User: The target is an outer membrane protein with a beta-barrel domain, from Chitinophagaceae.

Target sequence: MKSVFLLSFFTLSVTLSYGQKESEPPIAELGAAINKGLKDGSFSYGPNLGIEFTPIDEWLEIEMDLTPLTDGHSTEWTFDVLFKKPFTLSEKFEFMAGIGPEFSYSKADNTTIGLEIAGDFMYWPFKTKKWGLYLEPDYDIDFAKGNNQSIGLSGGVLIPFR

Starting nanobody: QVQLVESGGGLVQAGGSLRLSCAASRSVRTIFYMGWYRQAPGKQRELVADISIDGIINYADSVKGRFTIARDNAKNTAYLQMNSLKPEDTAVYYCNAESGRYEVLDLWGQGTQVTVSS

In silico complex, binder last:
């Protein structure tokens, strides 16, 4: 009796564990961004759309963002891939430090490549984590534009989905 | 996958001690919350003690001062040291864990019987 129940429990536990995901769900990012060129003082703004994955819990988050930025006359489309190290500050707050390539397209400059360094502050008001908020200051260098530097800030909502 | 494995239950005389252990499997998911509940025959399941990943502890009034919960985050294991046991502590003790950072899974062990004889 006990051996059969122990074996059945072990089998059921393995089955239940197999049916659960090993990684965290992806997170959608929906928000807005502003950007300021440090040399020319240019200012641009636009929506920020992103998705974030957790390949290695507590060690690696990968974020991909698409951010069309406009100054009211022309639009520069940016796409970046950030490799981020998460730091759990509390049950509700996370900070992540990230770095990665940034690809920019505009009619004037065509496709250019650069580097982005970002901090990412996340707030999760609910224990269920049904949505959260992010605020992401960043620093960018566009190598093809004479190493043009800019700073930015994005923010919005986080929505885990599966 | 997170699995909860309980041990340490049994029969003990009043005034004695038992130590319950609950090991959660190592996983890629963070376990934010571990705790113990108990259910005596004919009664509702009640919280005994819980502990967060930050070390915040909560005890039921009926066990405060007699029970101690601790957690080893590196091993994903919670311990419940039960001292000065009383017959009214007799119940099935269940381990509970909340795992996951962005999708919370509420997990329960199968329970271990604790019987305190007078």
């Amino acid at each position: 009796m006990k051996s059969v129940f122990l074996l059945s429990f072990f089998t059921l536990s393995v089955t239940l564990s197999y049916g659960q995901k090993e990684s965290e769900p992806p997170i959608a990012e929906l928000g807005a961004a502003i950007n300021k060129g440090l040399k020319d003082g240019s200012f641009s703004y636009g929506p920020n759309l992103g998705i974030e994955f957790t390949p290695i819990d507590e060690w690696l988050e990968i974020e991909m963002d698409l951010t069309p930025l406009t100054d009211g006359h022309s639009t520069e489309w940016t796409f970046d891939v950030l490799f981020k190290k998460p730091f759990t500050l509390s049950e509700k707050f996370e900070f992540m430090a990230g770095i990665g390539p940034e690809f920019s397209y505009s009619k004037a400059d065509n496709t250019t490549i650069g580097l982005e360094i970002a901090g990412d502050f996340m707030y999760w008001p609910f224990k269920t984590k049904k949505w959260g908020l992010y605020l992401e200051p960043d620093y960018d260098i566009d190598f093809a534009k004479g190493n043009n530097q800019s700073i930015g800030l994005s923010g919005g909502v986080l929505i885990p989905f599966r | 996958q997170v699995q909860l494995v309980e041990s340490g239950g049994g029969l003990v005389q009043a005034g004695g001690s038992l130590r319950l252990s609950c090991a959660a499997s190592r996983s890629v998911r963070t376990i934010f919350y571990m705790g113990w509940y108990r259910q005596a025959p004919g009664k509702q399941r009640e919280l005994v003690a819980d502990i967060s990943i930050d070390g915040i502890i909560n005890y039921a009034d009926s066990v405060k001062g007699r029970f101690t919960i601790a957690r080893d985050n590196a091993k994903n294991t919670a311990y419940l040291q039960m001292n000065s046991l009383k017959p009214e502590d007799t119940a099935v003790y269940y381990c509970n864990a909340e795992s996951g950072r962005y999708e919370v899974l509420d997990l329960w062990g199968q329970g271990t019987q604790v019987t305190v004889s007078s």

Reply: All structures and binding effects discussed here are predicted by computation, not measured.

User: Numbering sequentially along each chain, what does Y to G at nanobody position 102 do?

Reply: It is predicted to be damaging. In CDR3, Y102 lies against target P25, I27, W124 and P160 and hydrogen-bonds to E61 and E94. The glycine variant cannot be placed reliably, probably because nothing remains to fill that site.

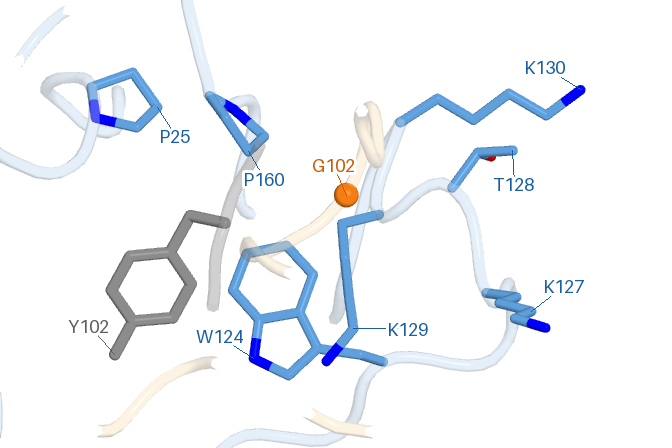
Y to G at 102, overlaid on the parent pose near target P25, W124 and P160, with the old side chain gray, the new residue orange and the target blue. Each close-up shows one of several predicted models, with close polar atoms joined by dashes; only those that persist from model to model count as bonds in the text.

User: What about R to I at position 29 with R to K at 101?

Reply: The pair comes out behind in the prediction. R29 in CDR1 hydrogen-bonds to the target's S23 backbone, while R101 in CDR3 forms salt bridges with target D57, E58 and E94. The variant's placement is uncertain, and neither mutation can be blamed alone.

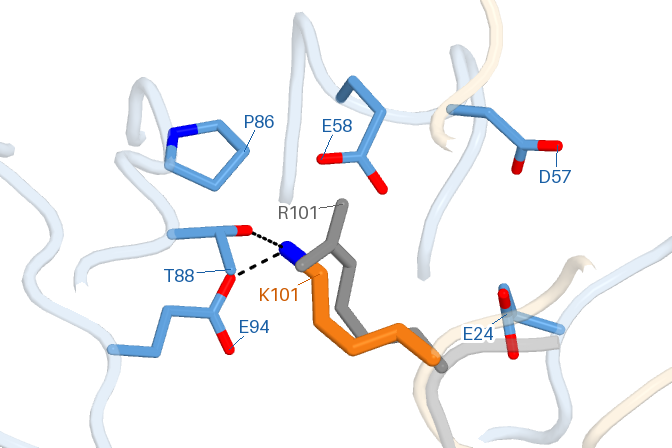
R to K at 101, with target D57, E58 and E94.

User: And T to G at position 30 with R to Y at 101?

Reply: This is a far poorer predicted binder, with no dependable pose. Glycine lacks the hydroxyl T30 offers target D57 and E58, and tyrosine lacks R101's charge, so both may loosen the hold on this acidic patch.

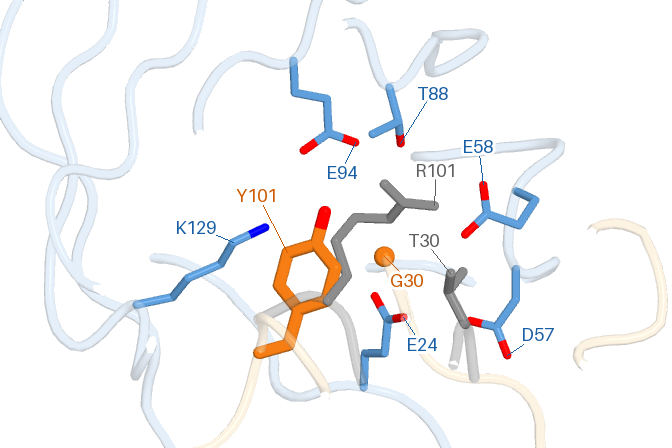
T to G at 30 and R to Y at 101, with target D57, E58 and E94.

User: Suppose R to Y at position 101 comes with F to H at 32?

Reply: That is predicted to be strongly deleterious. F32 in CDR1 rests on target T88, and the new contacts are unresolved. Losing R101's salt bridges is a plausible cause shared with the previous round.

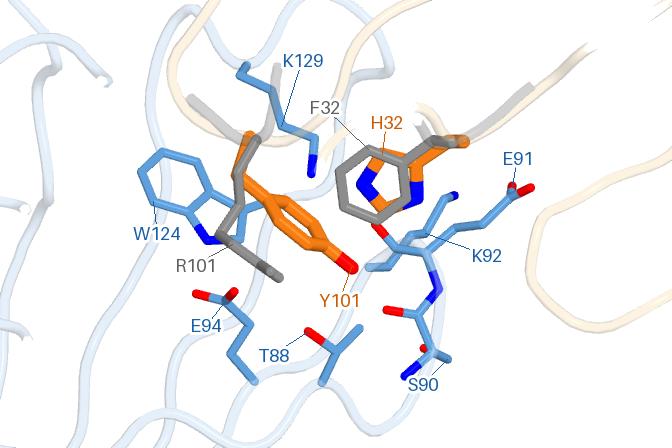
F to H at 32 and R to Y at 101, overlaid on the parent pose near target T88, E91 and E94.

User: How about D to A at position 54 with G to A at 100?

Reply: The modelled interface deteriorates. D54 in CDR2 sits near the like-charged target E91, and G100 in CDR3 only grazes target E24. Removing a repulsion might be expected to help, and without a trustworthy pose the contacts leave this unexplained.

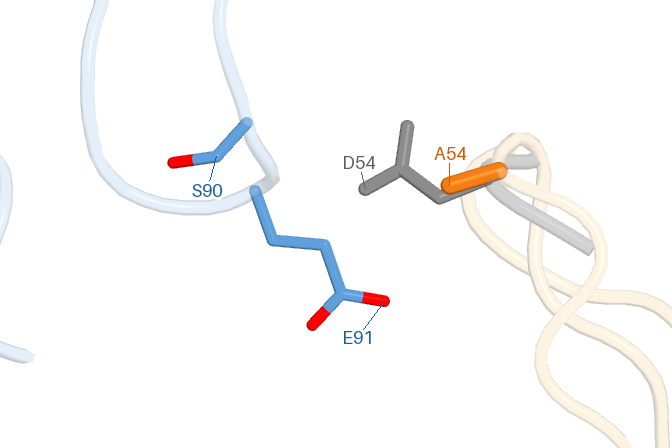
D to A at 54, overlaid on the parent pose near target S90 and E91.

User: What does E to F at position 103 do?

Reply: It is predicted to be deleterious. E103 in CDR3 touches target P25 and pairs with R162. Phenylalanine cannot form that salt bridge, which may be why no clear binding arrangement emerges.

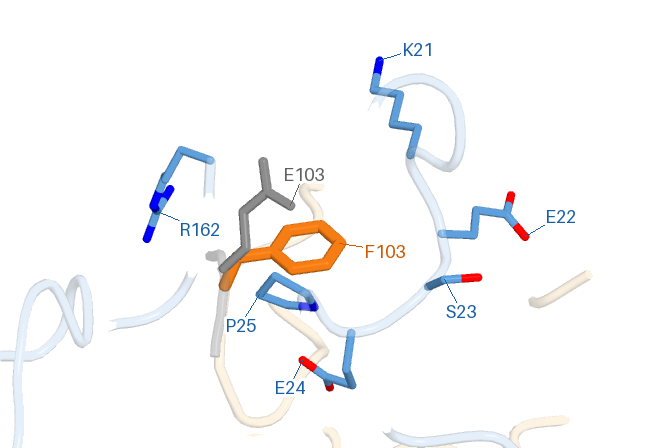
E to F at 103, with target P25 and R162.

User: And Y to H at position 102?

Reply: The modelled interface improves, and this becomes the parent sequence. Histidine keeps the hydrogen bonds to target E24 and E94 and the packing against P25, I27 and W124, but gives up E61 and P160. A smaller polar ring may suit this partly hydrophobic, partly acidic site better.

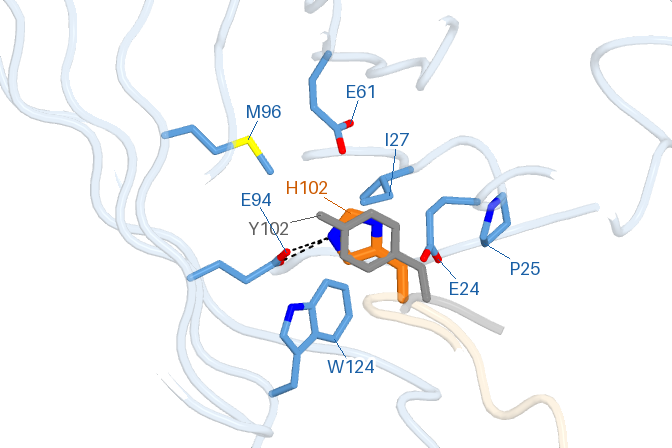
Y to H at 102, with target P25, I27, E94 and W124.

User: What follows from F to K at position 32?

Reply: It is predicted to be severely damaging. F32 now lies against target T88 and E91, whereas the lysine variant has no reliable placement. A positive charge near E91 apparently cannot replace nonpolar packing here.

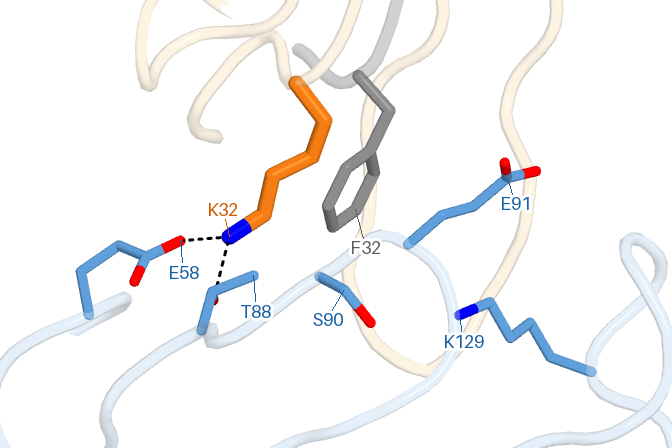
F to K at 32, with target T88 and E91.

User: What about R to K at position 101 alone?

Reply: It is a poorer predicted binder. In this parent, arginine forms salt bridges with target E24, E58, E61 and E94. Lysine keeps only those to E58 and E94, though it adds a hydrogen bond to T88. Arginine's broad guanidinium group probably spans the acidic cluster better.

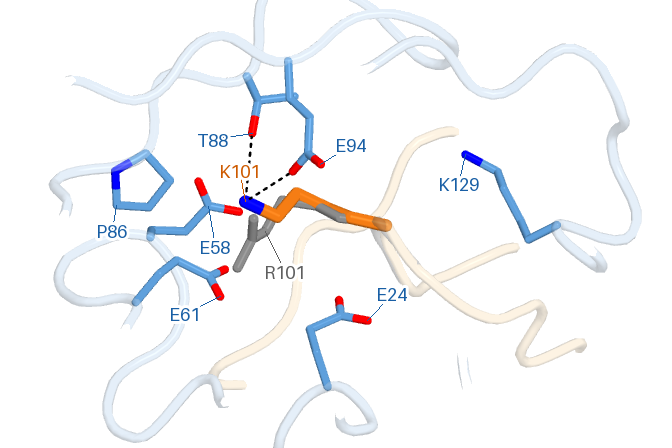
R to K at 101, with target E24, E58, E61 and E94.

User: And Y to R at position 33?

Reply: This is predicted to be beneficial and joins the parent sequence. Y33 in CDR1 has no persistent target contact, and arginine lands near the like-charged target K127, which hardly explains the gain. The effect may be indirect, as binder R29 trades packing on target S23 for a salt bridge with D57.

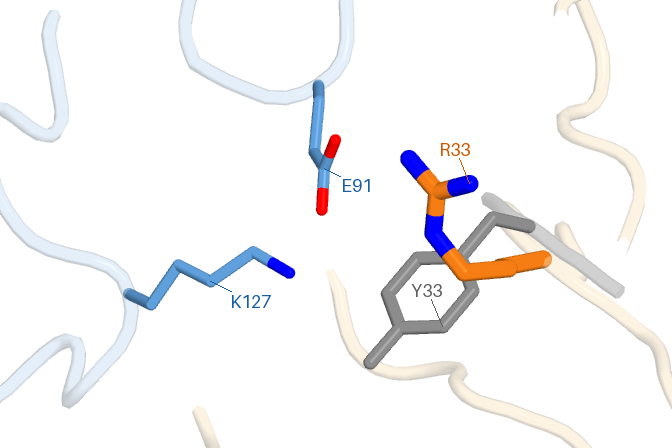
Y to R at 33, with target E91 and K127.

User: What does D to W at position 106 do?

Reply: It is predicted to be neutral, and the parent sequence stays. Neither residue at this CDR3 position engages the target steadily, which probably explains the tolerance.

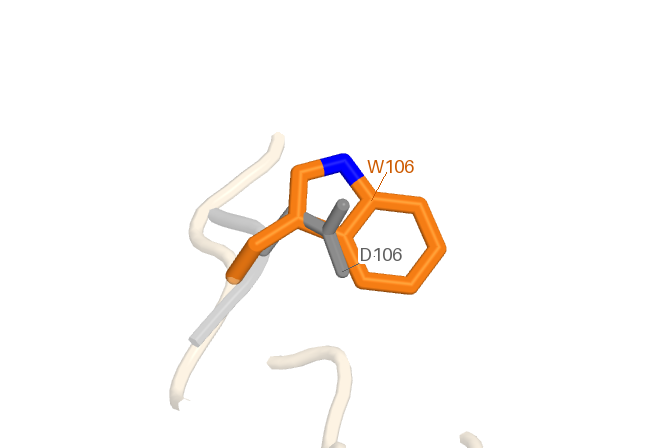
D to W at 106, with no target residue close enough to draw.

User: How about H to Y at position 102 with E to Y at 103?

Reply: The pair comes out far behind in the prediction, and its pose is uncertain. It restores the less favored ring at the site by target W124 and removes the charge that pairs with target R162. Both may contribute.

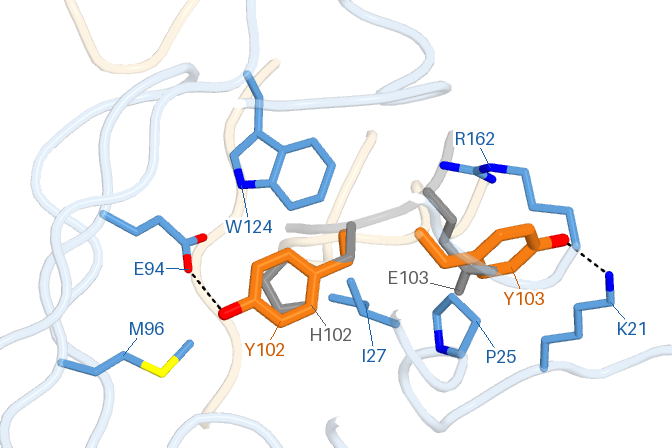
H to Y at 102 and E to Y at 103, with target P25, W124 and R162.

User: And F to L at position 32 with V to R at 104?

Reply: Together they are predicted to be highly advantageous, and both enter the parent sequence. Leucine stays against target E91 but leaves T88, while CDR3 position 104 shifts its packing from target T128 to K127. Binder R29 regains its hydrogen bond to target S23 and loses its bridge to D57. These shifts do not clearly explain so large a gain, and neither mutation can be credited alone.

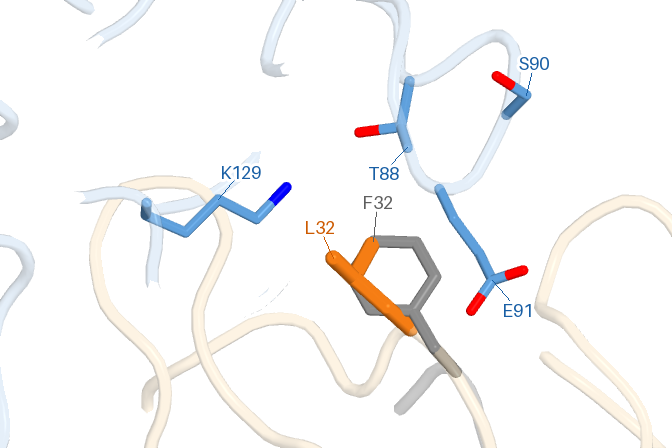
F to L at 32, with target T88 and E91.

User: What happens with R to I at position 101?

Reply: The modelled interface deteriorates sharply. Isoleucine keeps a backbone hydrogen bond to target E24 and nestles against E58, P86 and E94, but the salt bridges to D57, E61 and E94 vanish. Nonpolar bulk seems a poor substitute for charge among these carboxylates.

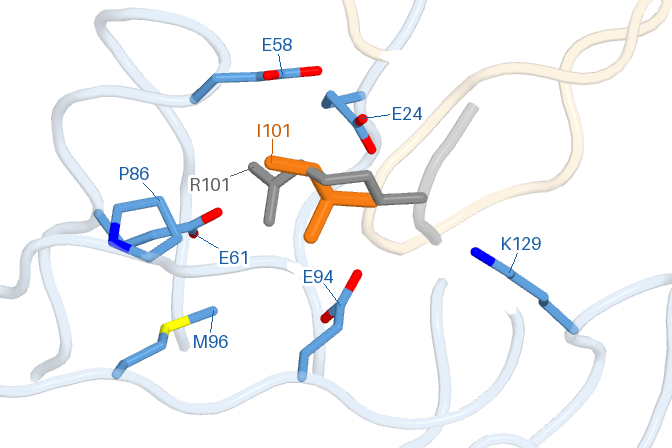
R to I at 101, with target E58, E61, P86 and E94.

User: What about R to Y at position 33 with S to T at 52?

Reply: This comes out behind in the prediction. In the current parent, R33 forms a salt bridge with target E91, which tyrosine merely touches. In CDR2, position 52 moves from target E91 to T88 and S90, hydrogen-bonding to the T88 backbone, while binder I53 and D54 lose their packing there. The lost charge pair may matter, although the mutations are not separated.

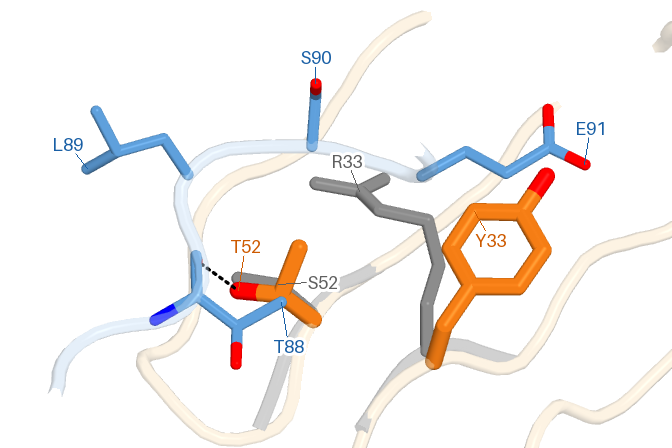
R to Y at 33 and S to T at 52, with the parent overlaid on the new pose near target T88, S90 and E91.

User: And G to R at position 100?

Reply: It is a much poorer predicted binder. Glycine only brushes target E24 and K129. Arginine adds contacts with E22 and E24 but approaches the target's positive R162, and binder R29 loses its hold on target S23. Repulsion and crowding may outweigh the additions.

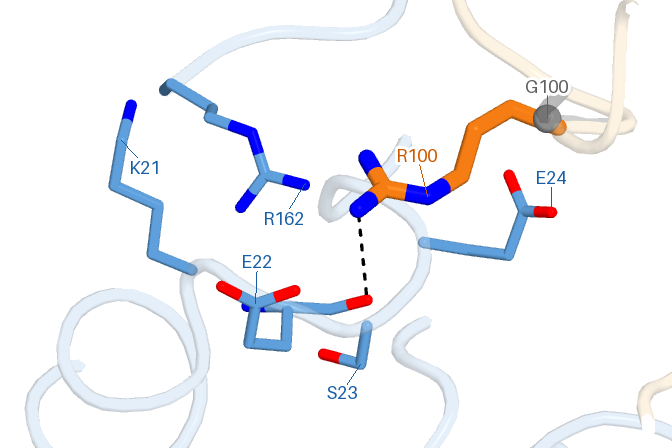
G to R at 100, with target E22, S23, E24 and R162.

User: Which design is best overall?

Reply: The one carrying F to L at 32, Y to R at 33, Y to H at 102 and V to R at 104. It is a far better predicted binder than the start, with a confidently modelled interface.

Its sequence: QVQLVESGGGLVQAGGSLRLSCAASRSVRTILRMGWYRQAPGKQRELVADISIDGIINYADSVKGRFTIARDNAKNTAYLQMNSLKPEDTAVYYCNAESGRHERLDLWGQGTQVTVSS

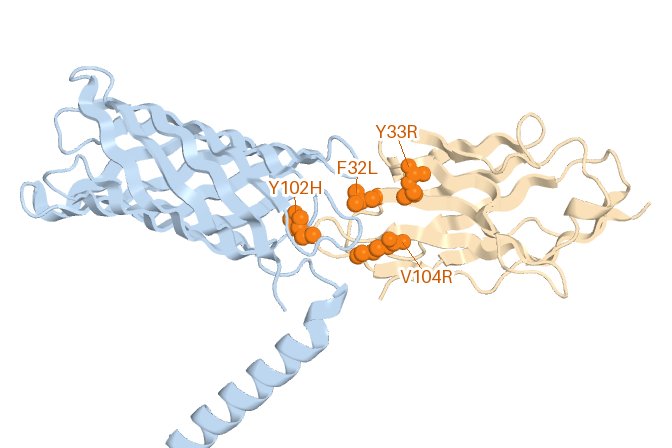
The final complex, with the target pale blue, the binder pale orange and the mutated side chains as orange spheres.

User: What does this target want from a binder?

Reply: The predictions favor a CDR3 with arginine at 101 for the target's acidic D57, E61 and E94, histidine at 102 against P25, I27 and W124, and glutamate at 103 facing R162. In CDR1, they favor arginine at 33 near target E91 and a nonpolar residue at 32, best as leucine combined with arginine at 104. Binder R29 and T30 add hydrogen bonds to target S23, D57 and E58, though neither is tested alone.

They disfavor replacing R101, even with lysine, emptying position 102, making 103 aromatic, placing lysine at 32, or swapping the glycine at 100 for a bulky, positive side chain.